A tryptophan, the bulkiest of the amino acids, sits on a helix within the binding site of this target, a Rap1a/Tai family immunity protein from the Burkholderia cepacia complex. The binder is a 119-residue nanobody. All structures and outcomes here are model predictions, and none comes from an experiment.

Target sequence: MKRLLVSAMTATVCAQALAADGNELYGWLTSADPMTQMRALGYVQGVLDQDHFSGEAEKFLVAKGAPASPMKHVCRPNGQTGQQIVDIVRRELEQHPEDRTEPGAQIVWSAFVTAFPCRS

Starting nanobody: QVQLVESGGGLVQAGGSLRLSCAASGYTSSIFAMGWYRQAPGKERELVAGITKLRGITYYADSVKGRFTISRDNAKNTVYLQMNSLKPEDTAVYYCAANFSPFGGWDYWGQGTQVTVSS

Numbering runs sequentially along each chain, with no antibody scheme. Residues belong to the nanobody unless marked as the target's. At the start, F32 in CDR1 and P102 and F103 in CDR3 surround that tryptophan, target W109. CDR2 stretches from an acidic patch (target E92, D99 and E102) to a loop (target P70, M71 and K72). Each mutant is built on the baseline, the best design so far, and compared with it.

What happens with S30->G in CDR1 and L54->I in CDR2? The mutant scores above the starting design and becomes the baseline. G30 keeps the hydrogen bond to target Q106, which uses the backbone and needs no side chain. I54 still lies against target E102, Q106 and I107 but trades D99 for S110, while T58 gains a backbone hydrogen bond to target K72. Isoleucine's earlier branch may fit this helical surface better, though either mutation could be responsible.

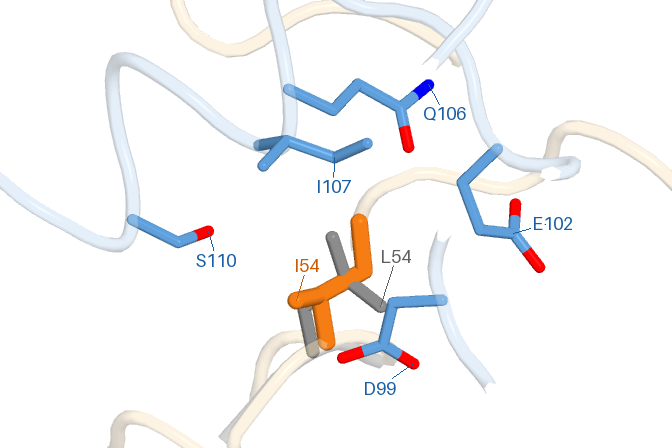
L54->I near target D99, E102, Q106, I107 and S110, with the old side chain gray, the new one orange and the target's residues blue. Dashes in these pictures mark polar contacts in a single prediction; the text follows the consensus of the predictions, so the two can differ.

Suppose F32 and CDR2's I57 both become leucine (F32->L, I57->L)? The result scores far below the baseline. F32 rested against target Q106 and W109, and I57 against target K72 and S110. The mutant cannot be placed reliably, so its contacts are unknown, but leucine may be a poor substitute for a flat ring beside tryptophan.

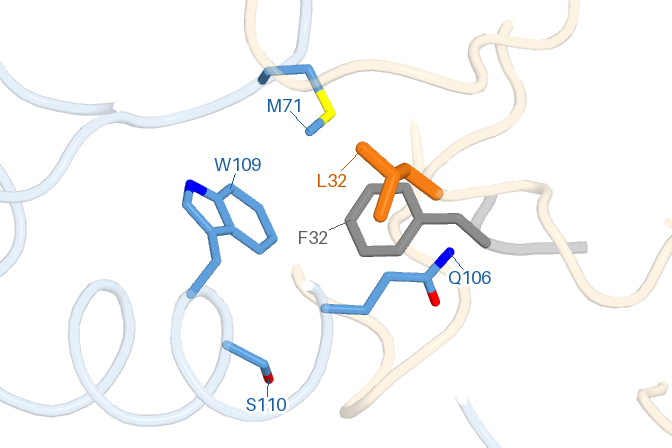
F32->L near target M71, Q106, W109 and S110.

How do S29->D and G30->S in CDR1 fare with F103->L in CDR3? They are predicted to destabilize the complex greatly. D29, at a previously unengaged position, grazes the like-charged target E102. Positions 30 and 100 lose their backbone hydrogen bonds to target Q106. L103 keeps target Q50 and D51 and adds S54, but gives up V47 and W109, the hydrophobic partners of the phenyl ring.

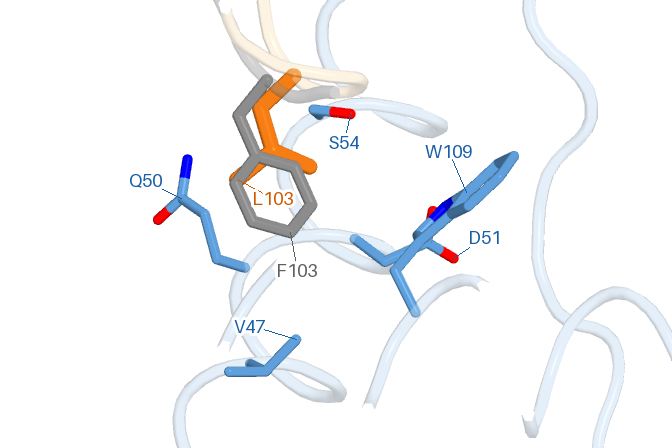
F103->L near target V47, Q50, D51, S54 and W109.

What about F32->I together with F103->Y? This mutant falls far below the baseline. Both phenylalanines touched target W109, and no trustworthy binding arrangement emerges without them. Removing one ring and adding a polar hydroxyl to the other could each disturb that packing.

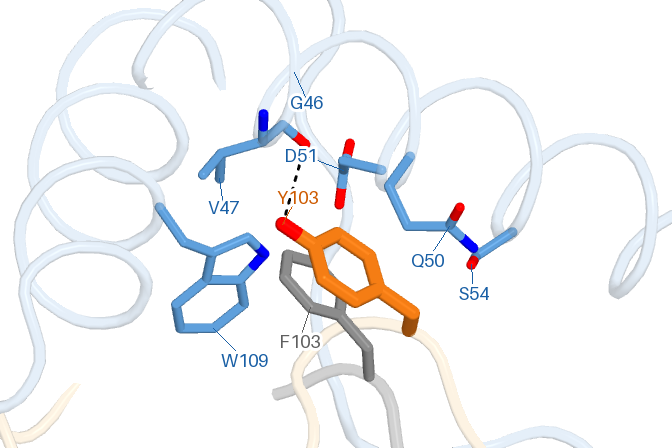
F103->Y near target V47, Q50, D51, S54 and W109.

How does CDR2 respond to R55->Y and I57->S? Strong destabilization is predicted, and the binding position becomes uncertain. Tyrosine cannot reproduce R55's salt bridge with target E92, and serine offers little of the hydrocarbon surface that I57 laid against target K72 and S110. Either loss could matter.

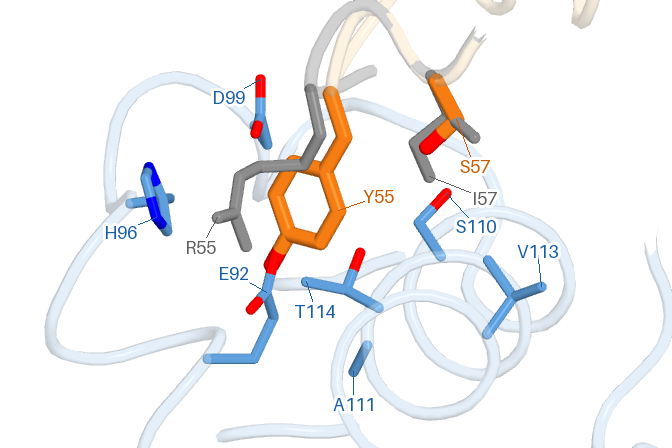
R55->Y and I57->S, laid onto the earlier design's pose, near target E92, H96, D99 and S110.

What does enlarging two CDR1 residues, G30->I and F32->W, do? The mutant scores below the baseline. I30 keeps the backbone bond to target Q106, and W32 still meets target Q106 and W109. New contacts appear, including a hydrogen bond from K53 to target Q106, but I57 leaves target K72 and S110, and T58 loses its bond to target K72. The added bulk may nudge CDR2 out of place.

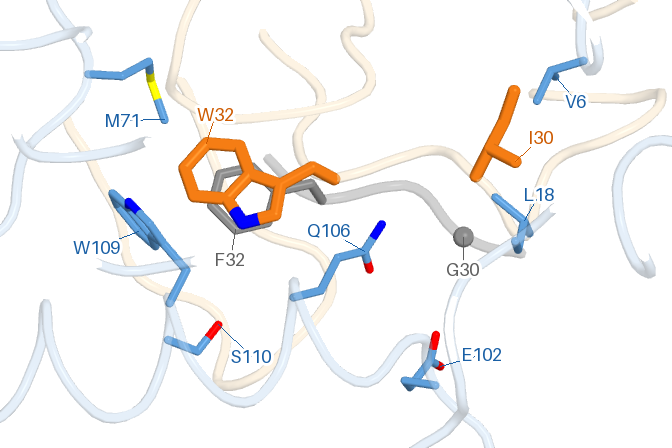
F32->W and G30->I near target M71, E102, Q106 and W109.

Where does F32->L land when paired with T58->N in CDR2? It scores far below the baseline. L32 retains target Q106 but no longer reaches target W109, supporting the idea that the ring matters. N58 only brushes target K72, where threonine made a backbone hydrogen bond, so this mutation may contribute too.

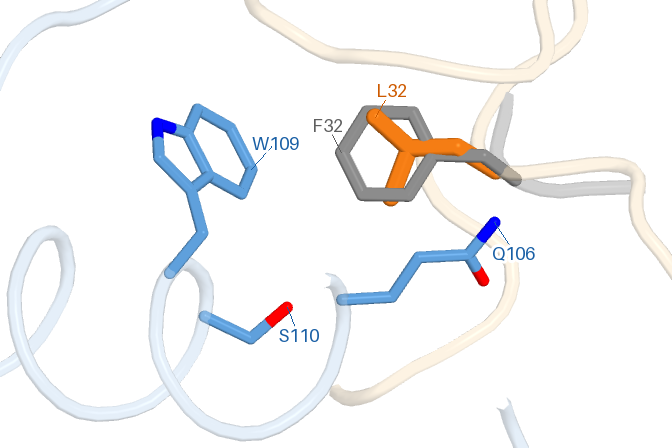
F32->L near target Q106, W109 and S110.

And F32->L with Y59->L, also in CDR2? The pair is predicted to destabilize the complex severely, leaving no dependable model of the interface. Besides the ring beside target W109, it removes the tyrosine that covered target P70 and M71. Aromatic faces often suit proline and methionine, and leucine may cover them less well.

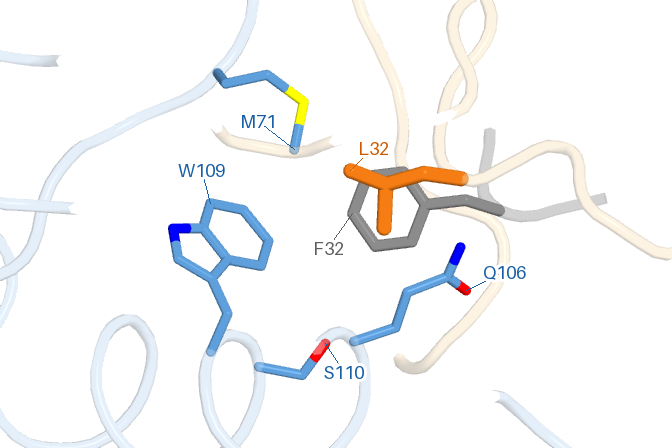
F32->L near target M71, Q106, W109 and S110.

What follows from F32->Y combined with P102->D in CDR3? The score drops far below the baseline, and the nanobody has no convincing placement. Both original residues touched target W109. Tyrosine keeps a ring, but aspartate puts a charge by that hydrophobic surface and removes proline's constraint on the loop. The hydroxyl's own effect cannot be separated out.

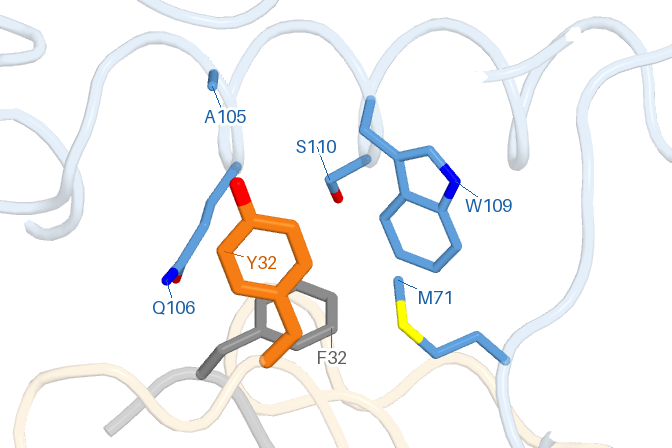
F32->Y near target M71, A105, Q106, W109 and S110.

How do I54->N and I57->L work out in CDR2? A large destabilization is predicted, with the docking unresolved. I54 nestled among target E102, Q106, I107 and S110, where a polar amide may be hard to bury. L57 changes the branching beside target K72 and S110, which could also spoil the fit.

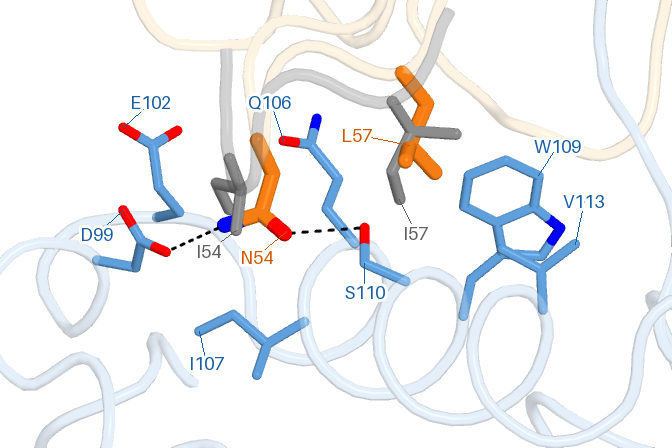
I54->N and I57->L near target E102, Q106, I107 and S110.

What if G30->S and F103->L come with D107->A in CDR3? This mutant scores below the baseline. Position 107 makes no lasting contact before or after. Positions 30 and 100 again lose their bonds to target Q106, and L103 exchanges target V47, Q50, D51 and W109 for S54 alone. The drop is smaller than with S29->D, suggesting that D29 hurts, A107 helps, or both.

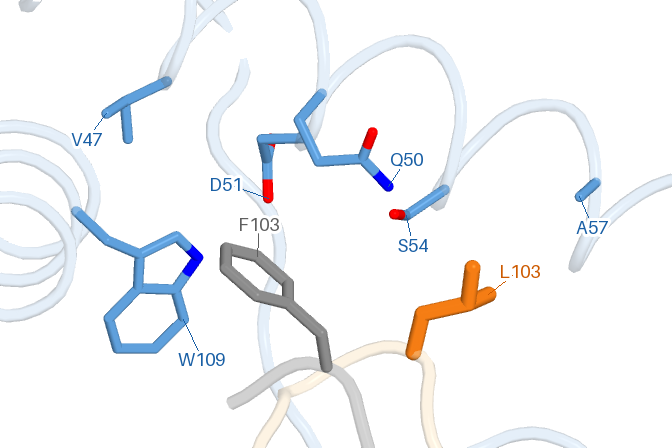
F103->L near target V47, Q50, D51, S54 and W109.

What comes of I57->V and Y59->V in CDR2 plus F100->R in CDR3? Together they score far below the baseline. V57 trades target S110 for V113, V59 trades target M71 for K72, and R100 loses the backbone bond to target Q106. The unchanged F103 also slips off target V47 and W109, so the cost may extend beyond the mutated positions.

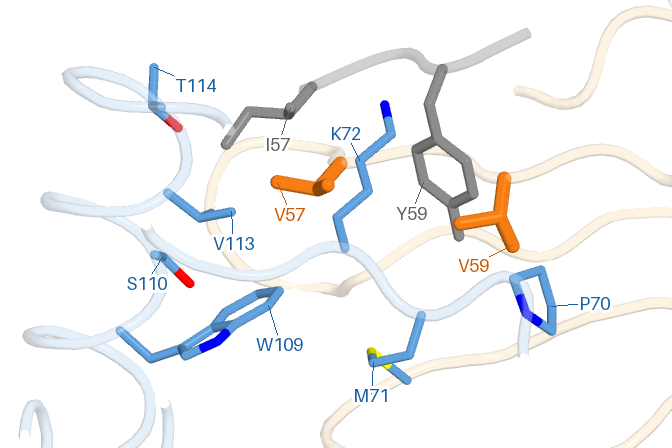
I57->V and Y59->V near target P70, M71, K72, S110 and V113.

How does the complex take I57->T with F103->W? The mutations are predicted to destabilize it. W103 keeps the phenylalanine's partners, adds target S54 and forms a hydrogen bond to target D51. However, the smaller, more polar T57 disengages, I54 loses target S110, and T58 loses its bond to target K72. Losses in CDR2 plausibly outweigh any gain in CDR3.

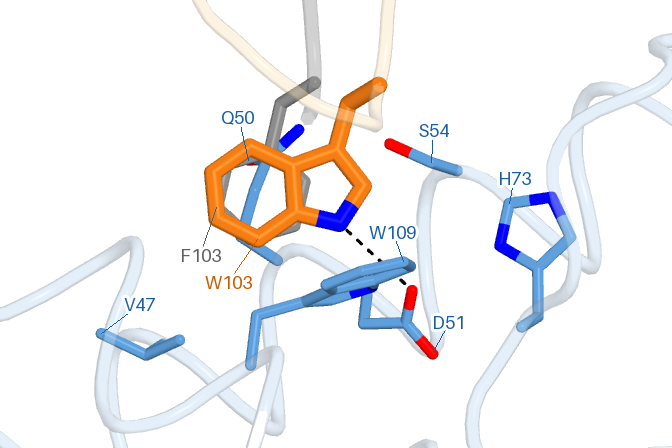
F103->W near target V47, Q50, D51, S54 and W109.

What is the effect of T52->A in CDR2 with G104->S and D107->L in CDR3? They are predicted to stabilize the complex, and all three enter the baseline. The nanobody shifts position. Where threonine only grazed target W109, the smaller A52 sits against target M71 and W109. S104 just reaches target S69, and L107, replacing an unengaged aspartate, covers target P67 and P70.

A33 now also meets target P70, while framework Y37 touches target P67 and hydrogen-bonds to the backbone of target A68. Broader hydrophobic coverage of this loop may outweigh the loss of G30's bond to target Q106 and I57's contact with target K72, though no mutation is tested alone.

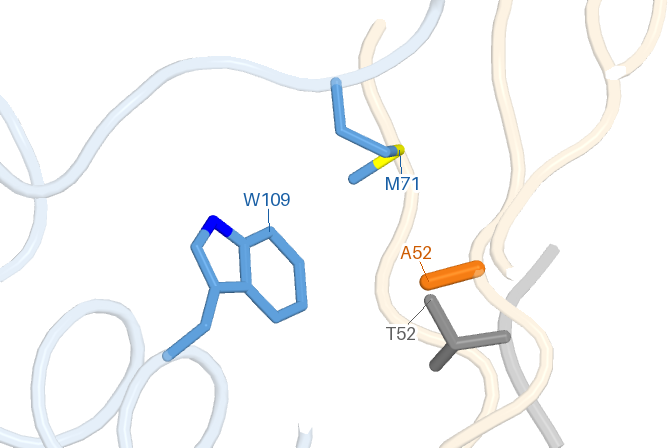
T52->A near target M71 and W109.

How does G35->N in CDR1 combine with N99->R and F100->A in CDR3? The mutant scores far below the new baseline. N35 loses glycine's faint contact with target P70, and the long, charged R99 leaves that proline and only skims target M71. A100, like F100, hardly meets target Q106. A33 and Y37 also release the target loop, which suggests that larger residues at 35 and 99 crowd it.

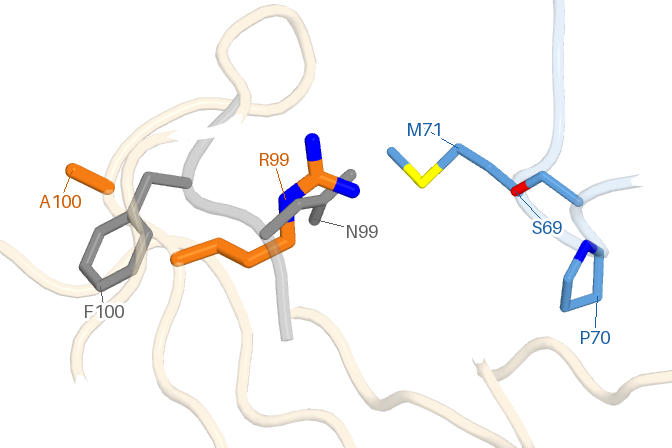
N99->R and F100->A near target S69, P70 and M71.

What do K53->N in CDR2 and W106->R in CDR3 bring? This mutant scores far above the baseline and replaces it. N53 exchanges lysine's salt bridge with target E102 for hydrogen bonds to target E102 and Q106, as suits an amide that both donates and accepts. R55 gains a salt bridge with target D99, and P102 gains target A105 and a backbone bond to target H73, although I54 loses target I107 and W109. Position 106 has no stable contact either way, so N53 offers the more visible explanation, but an indirect effect of R106 remains possible.

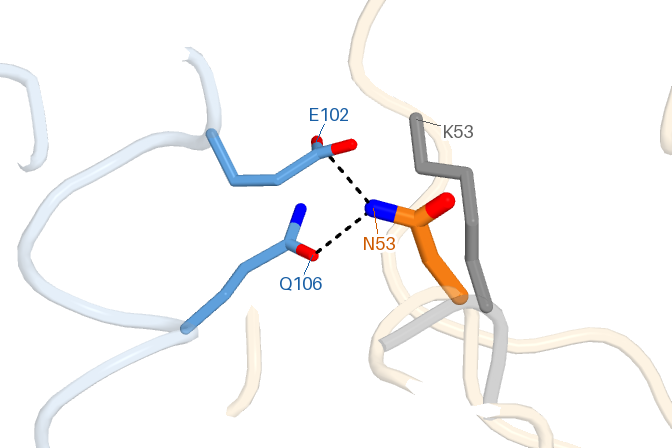
K53->N near target E102 and Q106.

What results from I51->M and I54->Y in CDR2? They are predicted to destabilize the complex greatly. M51, like isoleucine, only brushes target M71. Y54 reaches out to hydrogen-bond with target E92 and adds target I107, but leaves target Q106. Meanwhile R55 loses its salt bridge with target D99, I57 leaves target W109, and P102 loses its bond to target H73. The large ring seems to gain contacts at its neighbours' expense.

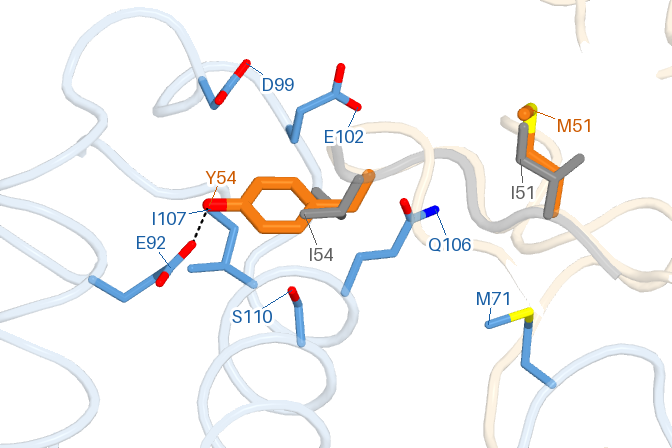
I54->Y and I51->M near target M71, E92, D99, E102 and Q106.

How do F32->G and A33->G in CDR1 perform with A52->P in CDR2? They score far below the baseline. G32 loses target W109 and keeps only a trace of contact with target M71 and Q106, while G33 hardly reaches target P70. P52 retains target W109 but loses M71, and N53's bond to target E102 disappears. Removing the side chains probably hollows out the interface, and new hydrogen bonds from R55 do not compensate.

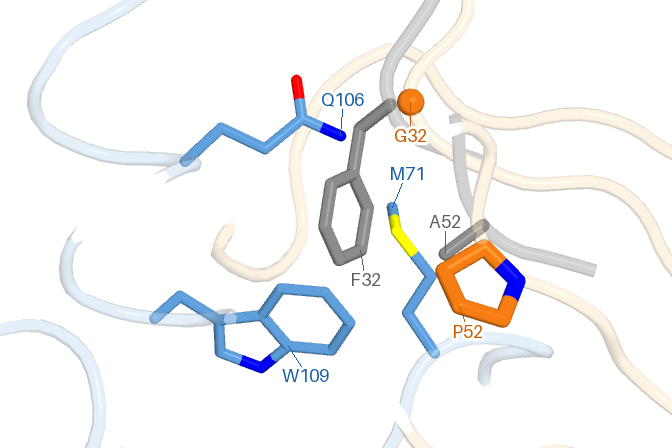
F32->G and A52->P near target M71, Q106 and W109.

What about A52->L in CDR2 with N99->F in CDR3? Severe destabilization is predicted, and no reliable bound structure is found. A52 fitted against target M71 and W109, and N99 against target P70. Both replacements are larger, so overcrowding is a reasonable guess, though there are no new contacts to confirm it.

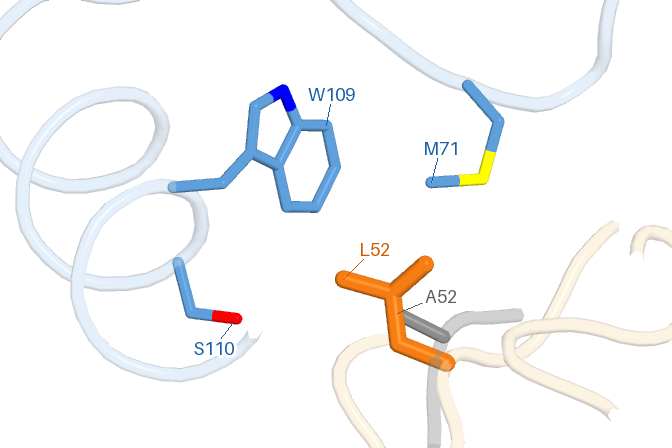
A52->L near target M71, W109 and S110.

The best design overall is the mutant that introduced K53->N and W106->R, which also carries S30->G, T52->A, L54->I, G104->S and D107->L. It scores far above the start, and its interface is predicted with confidence.

Final nanobody: QVQLVESGGGLVQAGGSLRLSCAASGYTSGIFAMGWYRQAPGKERELVAGIANIRGITYYADSVKGRFTISRDNAKNTVYLQMNSLKPEDTAVYYCAANFSPFSGRLYWGQGTQVTVSS

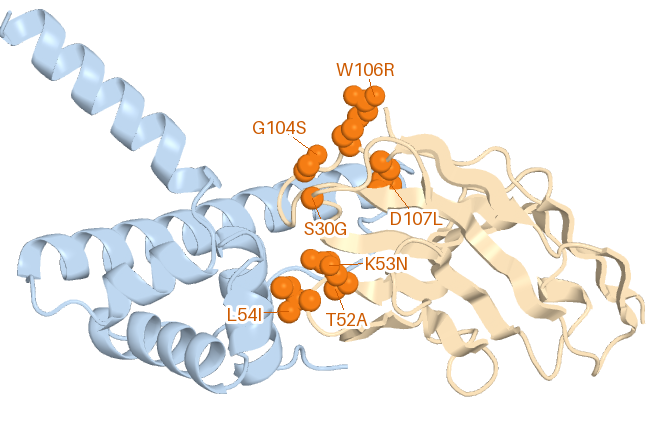
The whole final complex, with the target pale blue, the nanobody pale orange and the side chains that differ from the start as orange spheres.

For this target, the predictions favor a hydrophobic core around target W109 and M71, built from F32, a small A52, I57 and P102, with F103 reaching target V47, Q50 and D51. They favor compact I54 against the helix bearing target Q106 and S110, an amide at 53 for target E102 and Q106, and arginine at 55 for target E92 and D99. The loop from target P67 to K72 is best covered by A33, Y37, L47, N99, L107 and an aromatic Y59.

The predictions disfavor replacing either phenylalanine at 32 or 103, putting small or polar residues at 57, placing a charge at 102, and adding bulk at 52, 54 or 99. Because every mutant combines mutations, these preferences are inferences from patterns, and an added contact seems worthwhile only when the surrounding ones survive.